The starting design was an antibody Fv modelled against a DUF6457 domain-containing protein from Actinomycetes. Its heavy chain lay along a target helix, while its light chain met the long loop that follows.

Target, possibly one domain of the full protein: MTVLDDWVTAACAELGLDPGQVPVPAVLDLARDVAHQVLRPGAPVTAYLLGLAVGRGADPAATAARLSELAGTWPVELGGDPHPRSDPDGPVRD

Starting design: VH: QVQLVQSGAEVKKPGASVKVSCKAFGYTFTSPTMHWVRQAPGQGLEWVGWIRLTYGFTRYAQKFQGRVTMTRDTSISTAYMELSRLRSDDTAVYYCARGHLYHWRVFGSWGQGTMVTVSS VL: DIQMTQSPSSVSASVGDRVTIACQASQYIENDLNWYQQRPGKAPQLLIYKASTLQSGVPSRFSGSGSGTDFTLTINSLQPEDFATYYCQQDEKPPFTFGGGTKLEIK

The predicted pose of the binder on its target:
Amino acid sequence: MTVLDDWVTAACAELGLDPGQVPVPAVLDLARDVAHQVLRPGAPVTAYLLGLAVGRGADPAATAARLSELAGTWPVELGGDPHPRSDPDGPVRD
Amino acid sequence: QVQLVQSGAEVKKPGASVKVSCKAFGYTFTSPTMHWVRQAPGQGLEWVGWIRLTYGFTRYAQKFQGRVTMTRDTSISTAYMELSRLRSDDTAVYYCARGHLYHWRVFGSWGQGTMVTVSS
Amino acid sequence: DIQMTQSPSSVSASVGDRVTIACQASQYIENDLNWYQQRPGKAPQLLIYKASTLQSGVPSRFSGSGSGTDFTLTINSLQPEDFATYYCQQDEKPPFTFGGGTKLEIK
């Protein structure tokens, strides 16, 4: 249901990774937070940064939470926007 | 486990400023965001703002904008809240609070509070 | 700003009773609702976050429910140590506002 699940399974096989270890919902939530609270291109870059940190032994849930916190506290002077959890379609700041 | 220890009680006159400190001990896996919350005697809780300890980014409740300044000194794991142009209705206990590890907007750990009394 | 209306403002109850405290948000906050307990002379302590998730170490007689705008804290089988003031708080968006509190008095 699961076209994404099928893709992740196939990509993991290609890379020799266990798809059971991939926190897909957490990665998607983080990407959404960054896209809304910082800028859209930051989302895939941040997902990659999460992967690097986890590959070096960081805890996936704690690391994703830290990056979401950074996005949520990003200052307006640097392009940040408070992201209300009840308004996922809020304006993206330039 | 994080422990937050605040500076001692202060008595100030209207128009003065106060600076409250909050030192963190023993934390390793807590949110780097520090919140400040106040409570007037016999009253409820009121959020003042946050400071992100790693970068110094701040957000203040609009009511305090222009009168509050939050800072930190990472070398001694200490956050500060300074409130200027004090008036009698600023009399309150001021708490620092640290975000929950996975939910930085949830106040998982609290300091013991600092009583600030503003009287003529 | 999101206003949080808490009721009742005080409750008298006996040990063993079931107590229910209500909290209403002025706008939709999903499940971004936290509950704190404050004993006299002490700092608040987190009880429940995300509307219904018990903080580690909190007794199971505490439970939270609700979503959207209407939330409830329930204490089953009230104990003497539950004598305190309870606050709800929204963390949907700054300023992170609190309810006015509910003082729970025994007897």

All structures were computer models, and every effect on binding was predicted from their interfaces rather than measured. Numbering is sequential along each chain and follows no antibody scheme. Binder residues are marked heavy or light, and all others belong to the target.

On the helix, target Glu69 took hydrogen bonds from heavy Ser31 and heavy Thr33 and formed a salt bridge with heavy Arg52. Heavy Trp50 and heavy Trp104 rested against Thr73, and heavy Phe57 covered Trp74, Pro75 and Leu78. In the loop, Arg85 paired with light Glu30 and light Asp32, but also lay near the positive charges of heavy Arg105 and light Lys50.

Design 1, heavy F57W/light E92D, was predicted to bind far better than the start and became the running best. In CDR-H2, heavy Trp57 kept Trp74 and Pro75 and traded Leu78 for Leu70 and Thr73, its larger ring spanning the end of the helix. In CDR-L3, light Asp92 kept the glutamate's hydrogen bond to the Ser86 backbone and added bonds to that serine's side chain and the Arg85 backbone. Heavy Arg52 exchanged its Glu69 salt bridge for a hydrogen bond to Thr73. Either the broader ring or the shorter acid could have driven the gain.

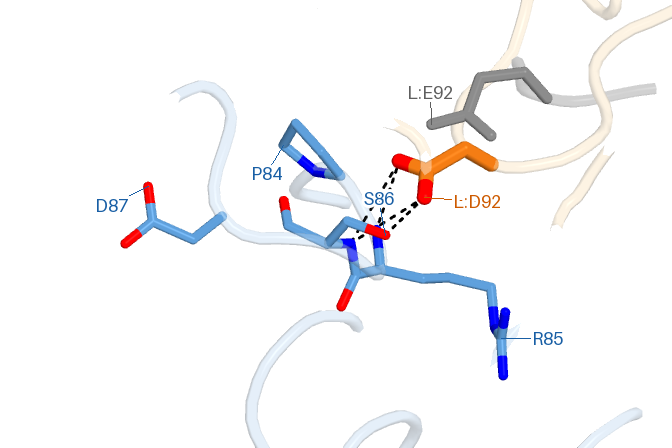
Light E92D beside target Pro84, Arg85, Ser86 and Asp87, with the old side chain gray, the new one orange and the target residues blue. In every panel, a dashed line is a polar contact in that particular model; the text follows the consensus of the predictions, so the two can differ.

Design 2, heavy W57Y/light K93Y, gave a predicted loss against design 1 and was dropped. Heavy Tyr57 touched Trp74, Pro75 and Leu78, as phenylalanine had, but no longer reached Leu70 or Thr73. Light Tyr93 spread over Pro82, His83 and Pro84, where lysine had met only Pro84. The wider loop contact apparently did not make up for reduced cover of the helix.

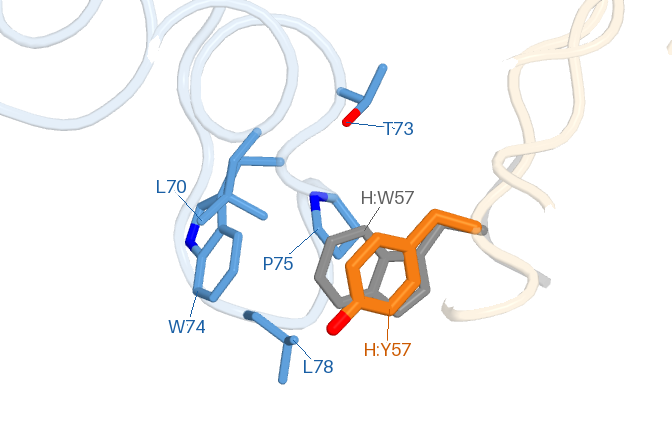
Heavy W57Y with target Leu70, Thr73, Trp74, Pro75 and Leu78.

With heavy Y55T/heavy R105H/light E30D in design 3, predicted affinity decreased sharply. Beforehand, heavy Tyr55 had grazed Leu70, heavy Arg105 had leaned on Arg85 despite their like charges, and light Glu30 had formed a salt bridge with target Arg32. The variant could not be placed reliably on the target, so no contacts showed which mutation was costly.

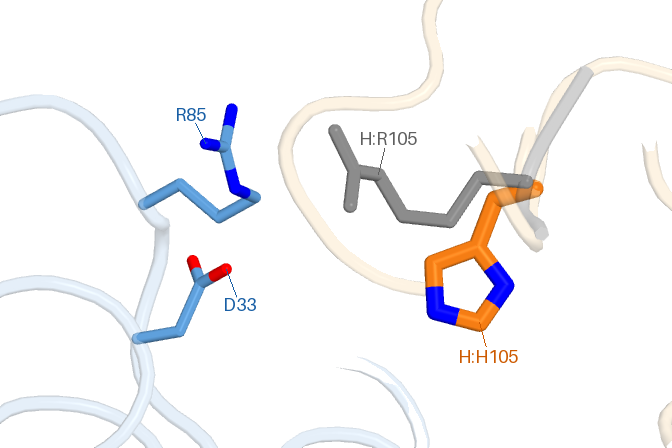
Heavy R105H, laid onto the earlier design's pose, near target Asp33 and Arg85.

Design 4 carried heavy P32R/T33Y and was predicted to bind far worse than design 1. In CDR-H1, heavy Pro32 had sat against Glu69, while heavy Thr33 hydrogen-bonded to it through both backbone and side chain. No dependable pose emerged for the variant. Bulky replacements may have left too little room for the target's carboxylate.

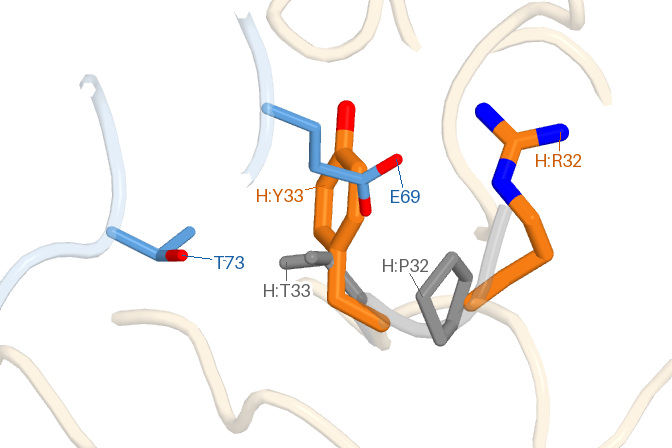
Heavy P32R/T33Y, overlaid on the earlier design's pose, with target Glu69 and Thr73.

Light E30Q/D92R, design 5, decreased predicted affinity. Light Gln30 lost the salt bridge to target Arg32, light Arg92 lost the hydrogen bonds to Arg85 and Ser86, and neither found a lasting partner. The pose shifted, and heavy-chain contacts with Pro82 and Arg85 disappeared. Removing acids and adding a positive charge probably suited this arginine-bearing surface poorly.

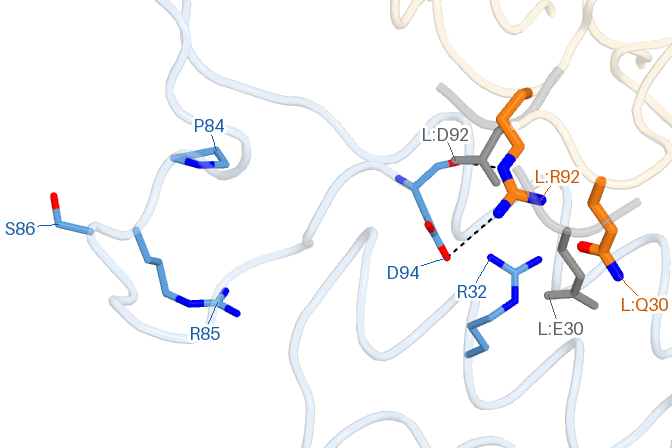
Light E30Q/D92R with target Arg32, Pro84, Arg85, Ser86 and Asp94.

Design 6, heavy W50Y/light K93Y, left predicted affinity about the same, and design 1 remained the running best. Heavy Tyr50 met Thr73 as tryptophan had, and light Tyr93 again extended from Pro84 to Pro82 and His83. Heavy Arg52 regained its Glu69 salt bridge. A smaller aromatic seemed tolerable at heavy 50, but the extra contacts brought no net benefit.

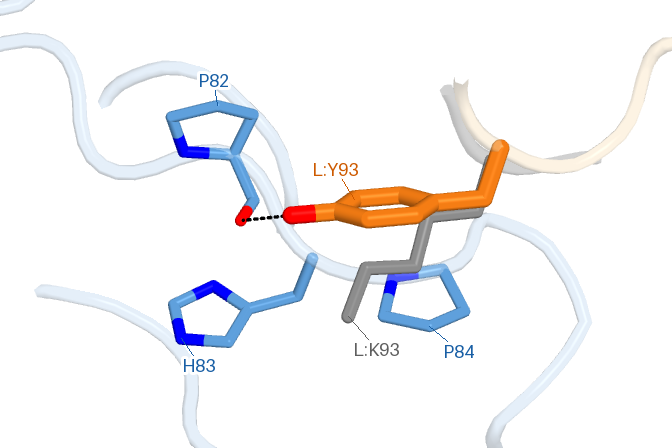
Light K93Y beside target Pro82, His83 and Pro84.

Design 7, heavy R52N/L101P, produced a predicted gain and replaced design 1 as the running best. Heavy Asn52 kept the hydrogen bond and packing with Thr73 but gave up Leu70, against which heavy Tyr55 now settled. In CDR-H3, heavy Pro101 only brushed Ala65, like the leucine before it. A compact amide may have fitted better beside Thr73, or proline may have stiffened the binder's loop; the two effects were not separated.

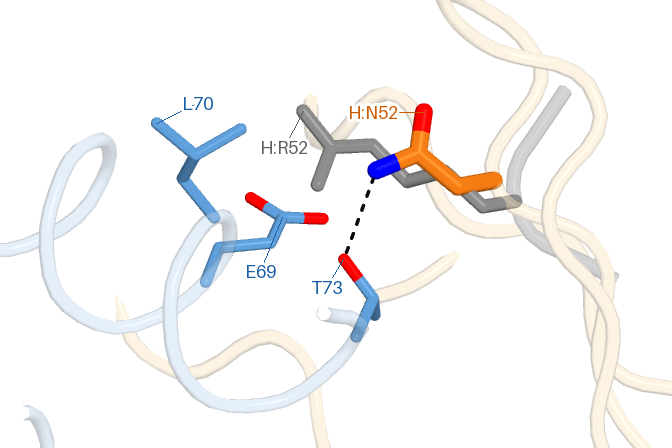
Heavy R52N with target Glu69, Leu70 and Thr73.

Design 8 introduced light E30Y/D92S and was predicted to bind worse than design 7. Light Asp92 had touched Pro84 and hydrogen-bonded to Ser86, whereas light Glu30 had only skimmed Ser86. Neither replacement held a steady contact, and the heavy chain let go of Pro82 and Arg85. Serine's hydroxyl seemed a poor substitute for the carboxylate, although the tyrosine may have contributed.

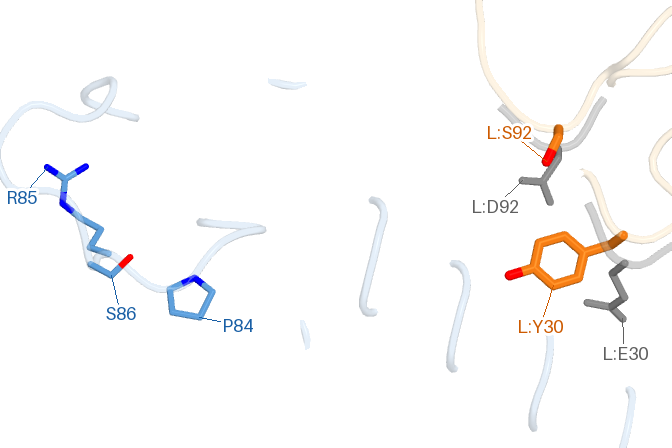
Light E30Y/D92S with target Pro84, Arg85 and Ser86.

Light E30G/K93D in design 9 made no clear difference to predicted binding and was not carried forward. Light Gly30 stayed at the edge of Ser86, as glutamate had. Light Asp93 kept the lysine's contact with Pro84 but lost Pro82, as did heavy Arg59. This suggested that the side chain at light 30 was dispensable here, unless the new acid compensated for it.

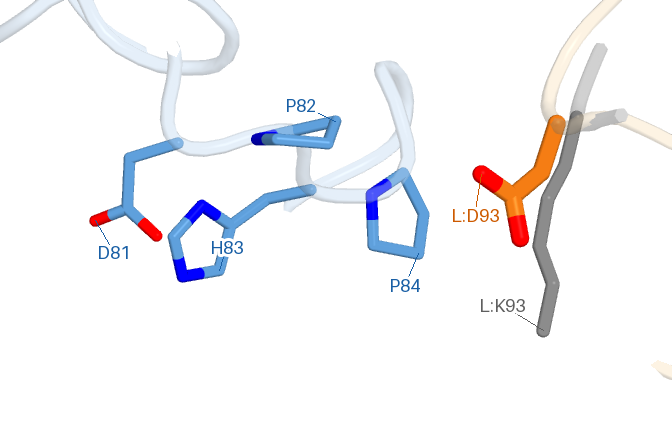
Light K93D beside target Asp81, Pro82, His83 and Pro84.

Design 10, light E30Y/D92E, brought a predicted loss against design 7. Neither new side chain engaged the target consistently, so the hydrogen bonds from light 92 to Ser86 were lost. The pose moved, again costing heavy-chain contacts with Pro82 and Arg85. Since glutamate preserved the charge, side-chain length probably mattered, though light Tyr30 was shared with design 8 and could have hurt both.

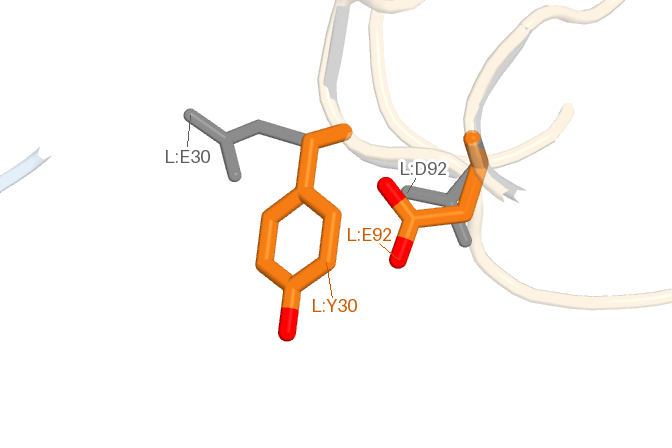
Light E30Y/D92E, with the old binder laid onto the new pose and no target residue near enough to draw.

For design 11, heavy F29S/W104Y, predicted affinity decreased. Heavy Phe29 had made glancing contact with Ala62 and Arg66, which serine did not maintain. Heavy Tyr104 met Glu69, Gly72 and Thr73 just as tryptophan had, yet the pose shifted and heavy-chain contacts with Pro82 and Arg85 fell away. The local contacts explained little; the smaller ring or weaker internal support for CDR-H1 could have been responsible.

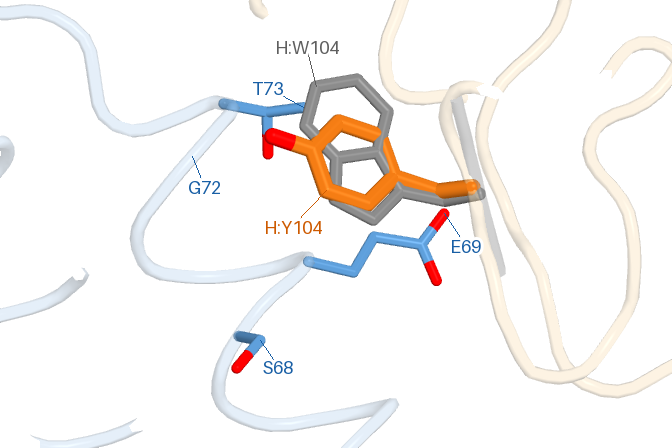
Heavy W104Y with target Ser68, Glu69, Gly72 and Thr73, the old binder overlaid on the new pose.

Design 12 combined heavy P32Y/N52R/W57F and showed a large predicted loss. Heavy Tyr32 scarcely reached Glu69, where proline had fitted against both Arg66 and Glu69, and neighbouring heavy Ser31 lost its hydrogen bond. Heavy Arg52 made a salt bridge to Glu69 but no hydrogen bond to Thr73, and heavy Phe57 withdrew from Leu70 and Thr73. The salt bridge apparently could not offset the disruption along the helix.

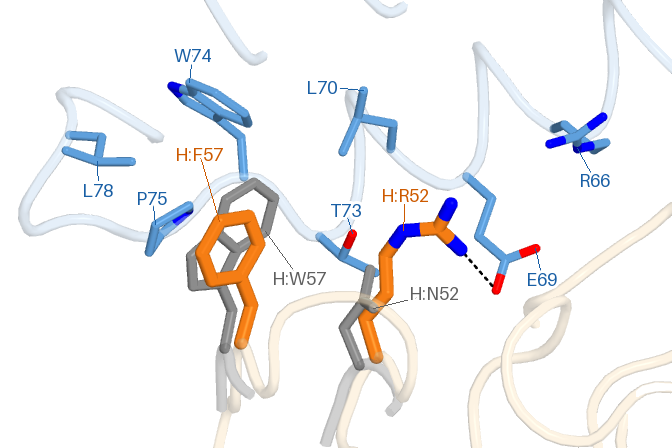
Heavy N52R/W57F with target Arg66, Glu69, Leu70, Thr73, Trp74, Pro75 and Leu78.

Design 13, heavy S31T/heavy N52R/light Y28R, was predicted to bind worse, leaving design 7 in place. Heavy Arg52 bonded to both Glu69 and Thr73 this time, but heavy Thr31 failed to keep the serine's hydrogen bond to Glu69. Light Arg28 hardly met Ser86, whereas the tyrosine had packed against it and hydrogen-bonded through its own backbone. Either lost bond may have outweighed the new charge pair.

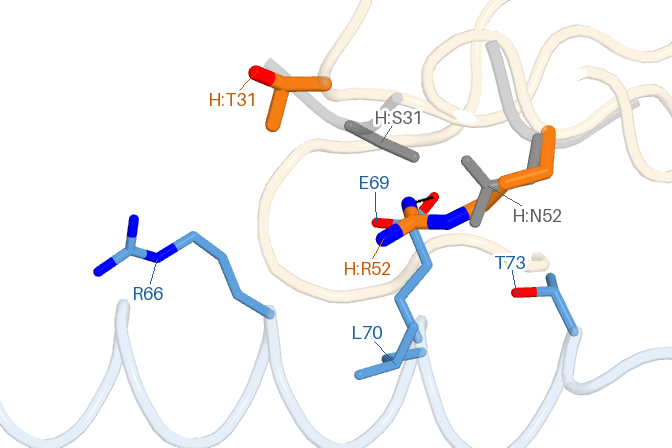
Heavy S31T/N52R with target Arg66, Glu69, Leu70 and Thr73.

With heavy H100Q/light E30D/light K93D, predicted affinity increased, and design 14 became the running best. Heavy 100 had no persistent target contact before or after. Light Asp30 remained marginal at Ser86 and now also grazed target Arg32, while light Asp93 kept Pro84 and released Pro82. The firmer new contacts lay elsewhere: heavy Tyr102 reached Ala65, light Gln27 met Pro88, and light Tyr28 formed a backbone-to-backbone hydrogen bond with Pro88. The benefit may therefore have come indirectly from loop positioning, and no single mutation could be credited.

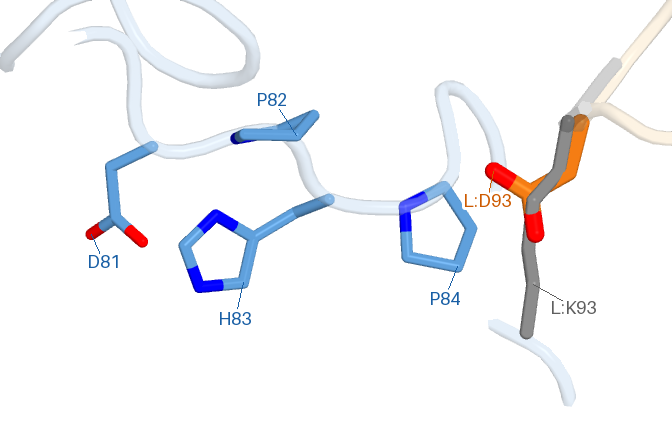
Light K93D with target Asp81, Pro82, His83 and Pro84.

Design 15, heavy R59I/light D30L, was predicted to bind far worse than design 14. Heavy Ile59 lost the arginine's faint contact with Pro82, and light Leu30 was as peripheral to target Arg32 and Ser86 as aspartate had been. Nearby, however, light Gln27 left Pro88, and light Tyr28 lost its Ser86 packing and its backbone bond to Pro88. A hydrophobic side chain in this polar spot may have unsettled CDR-L1, though the heavy mutation could also have mattered.

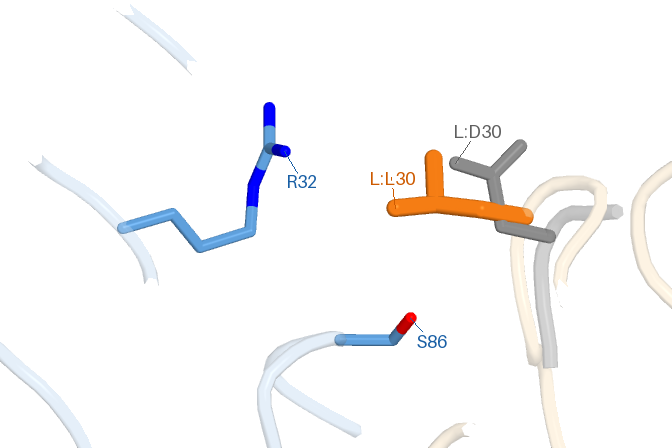
Light D30L near target Arg32 and Ser86.

Design 16, heavy Y55F/heavy W57Y/light D93Y, resulted in a predicted loss. Heavy Phe55 still lay against Leu70, while heavy Tyr57 kept the tryptophan's partners except Thr73. Light Tyr93 added Pro82 and His83, but light Gln27 and light Tyr28 both lost Pro88. As in design 2, shorter reach at heavy 57 was a plausible cause, here alongside a looser hold on the target loop.

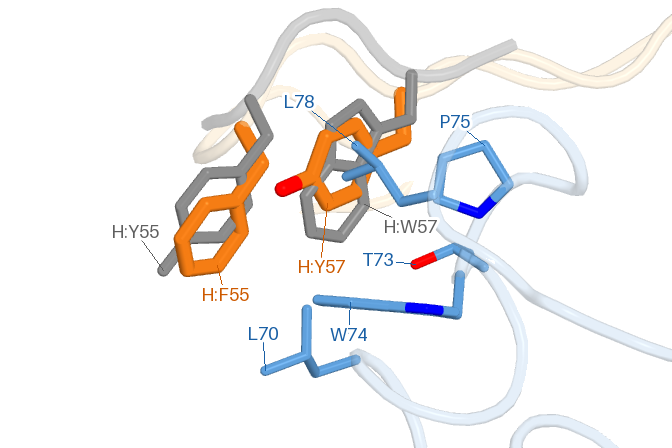
Heavy Y55F/W57Y with target Leu70, Thr73, Trp74, Pro75 and Leu78.

Design 14 was the best overall and was predicted to bind far better than the start, with moderate confidence in its modelled interface. It carried heavy R52N/F57W/H100Q/L101P and light E30D/E92D/K93D.

Final design: VH: QVQLVQSGAEVKKPGASVKVSCKAFGYTFTSPTMHWVRQAPGQGLEWVGWINLTYGWTRYAQKFQGRVTMTRDTSISTAYMELSRLRSDDTAVYYCARGQPYHWRVFGSWGQGTMVTVSS VL: DIQMTQSPSSVSASVGDRVTIACQASQYIDNDLNWYQQRPGKAPQLLIYKASTLQSGVPSRFSGSGSGTDFTLTINSLQPEDFATYYCQQDDDPPFTFGGGTKLEIK

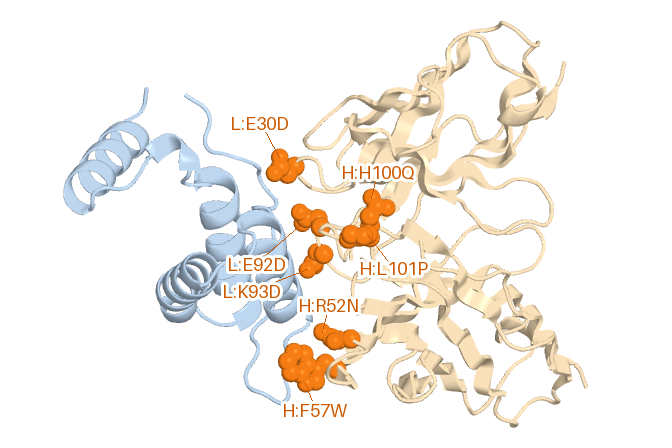
The whole final complex, with the target pale blue, the binder pale orange and the side chains that differ from the start as orange spheres.

Because mutations always came in groups, the preferences at single positions remained inferences. Along the target helix, the predictions favored small residues around Glu69, with heavy Ser31 and heavy Thr33 donating hydrogen bonds on either side of heavy Pro32. They favored a compact polar side chain, heavy Asn52, at Thr73, surrounded by aromatics at heavy 50, 55, 57 and 104. At heavy 57, only tryptophan reached Thr73 as well as Trp74 and Pro75.

Along the target loop, the predictions favored short acids and close backbone contact: light Asp92 at Ser86, the unvaried light Asp32 at Arg85, and light Gln27 and light Tyr28 at Pro88, with aspartate accommodated at light 30 and 93. They disfavored combinations that put more bulk at heavy 31 to 33, shrank heavy Trp57, replaced light Asp92, or placed tyrosine or leucine at light 30. Neither a salt bridge to Glu69 nor wider packing from light 93 was enough to ensure a predicted gain.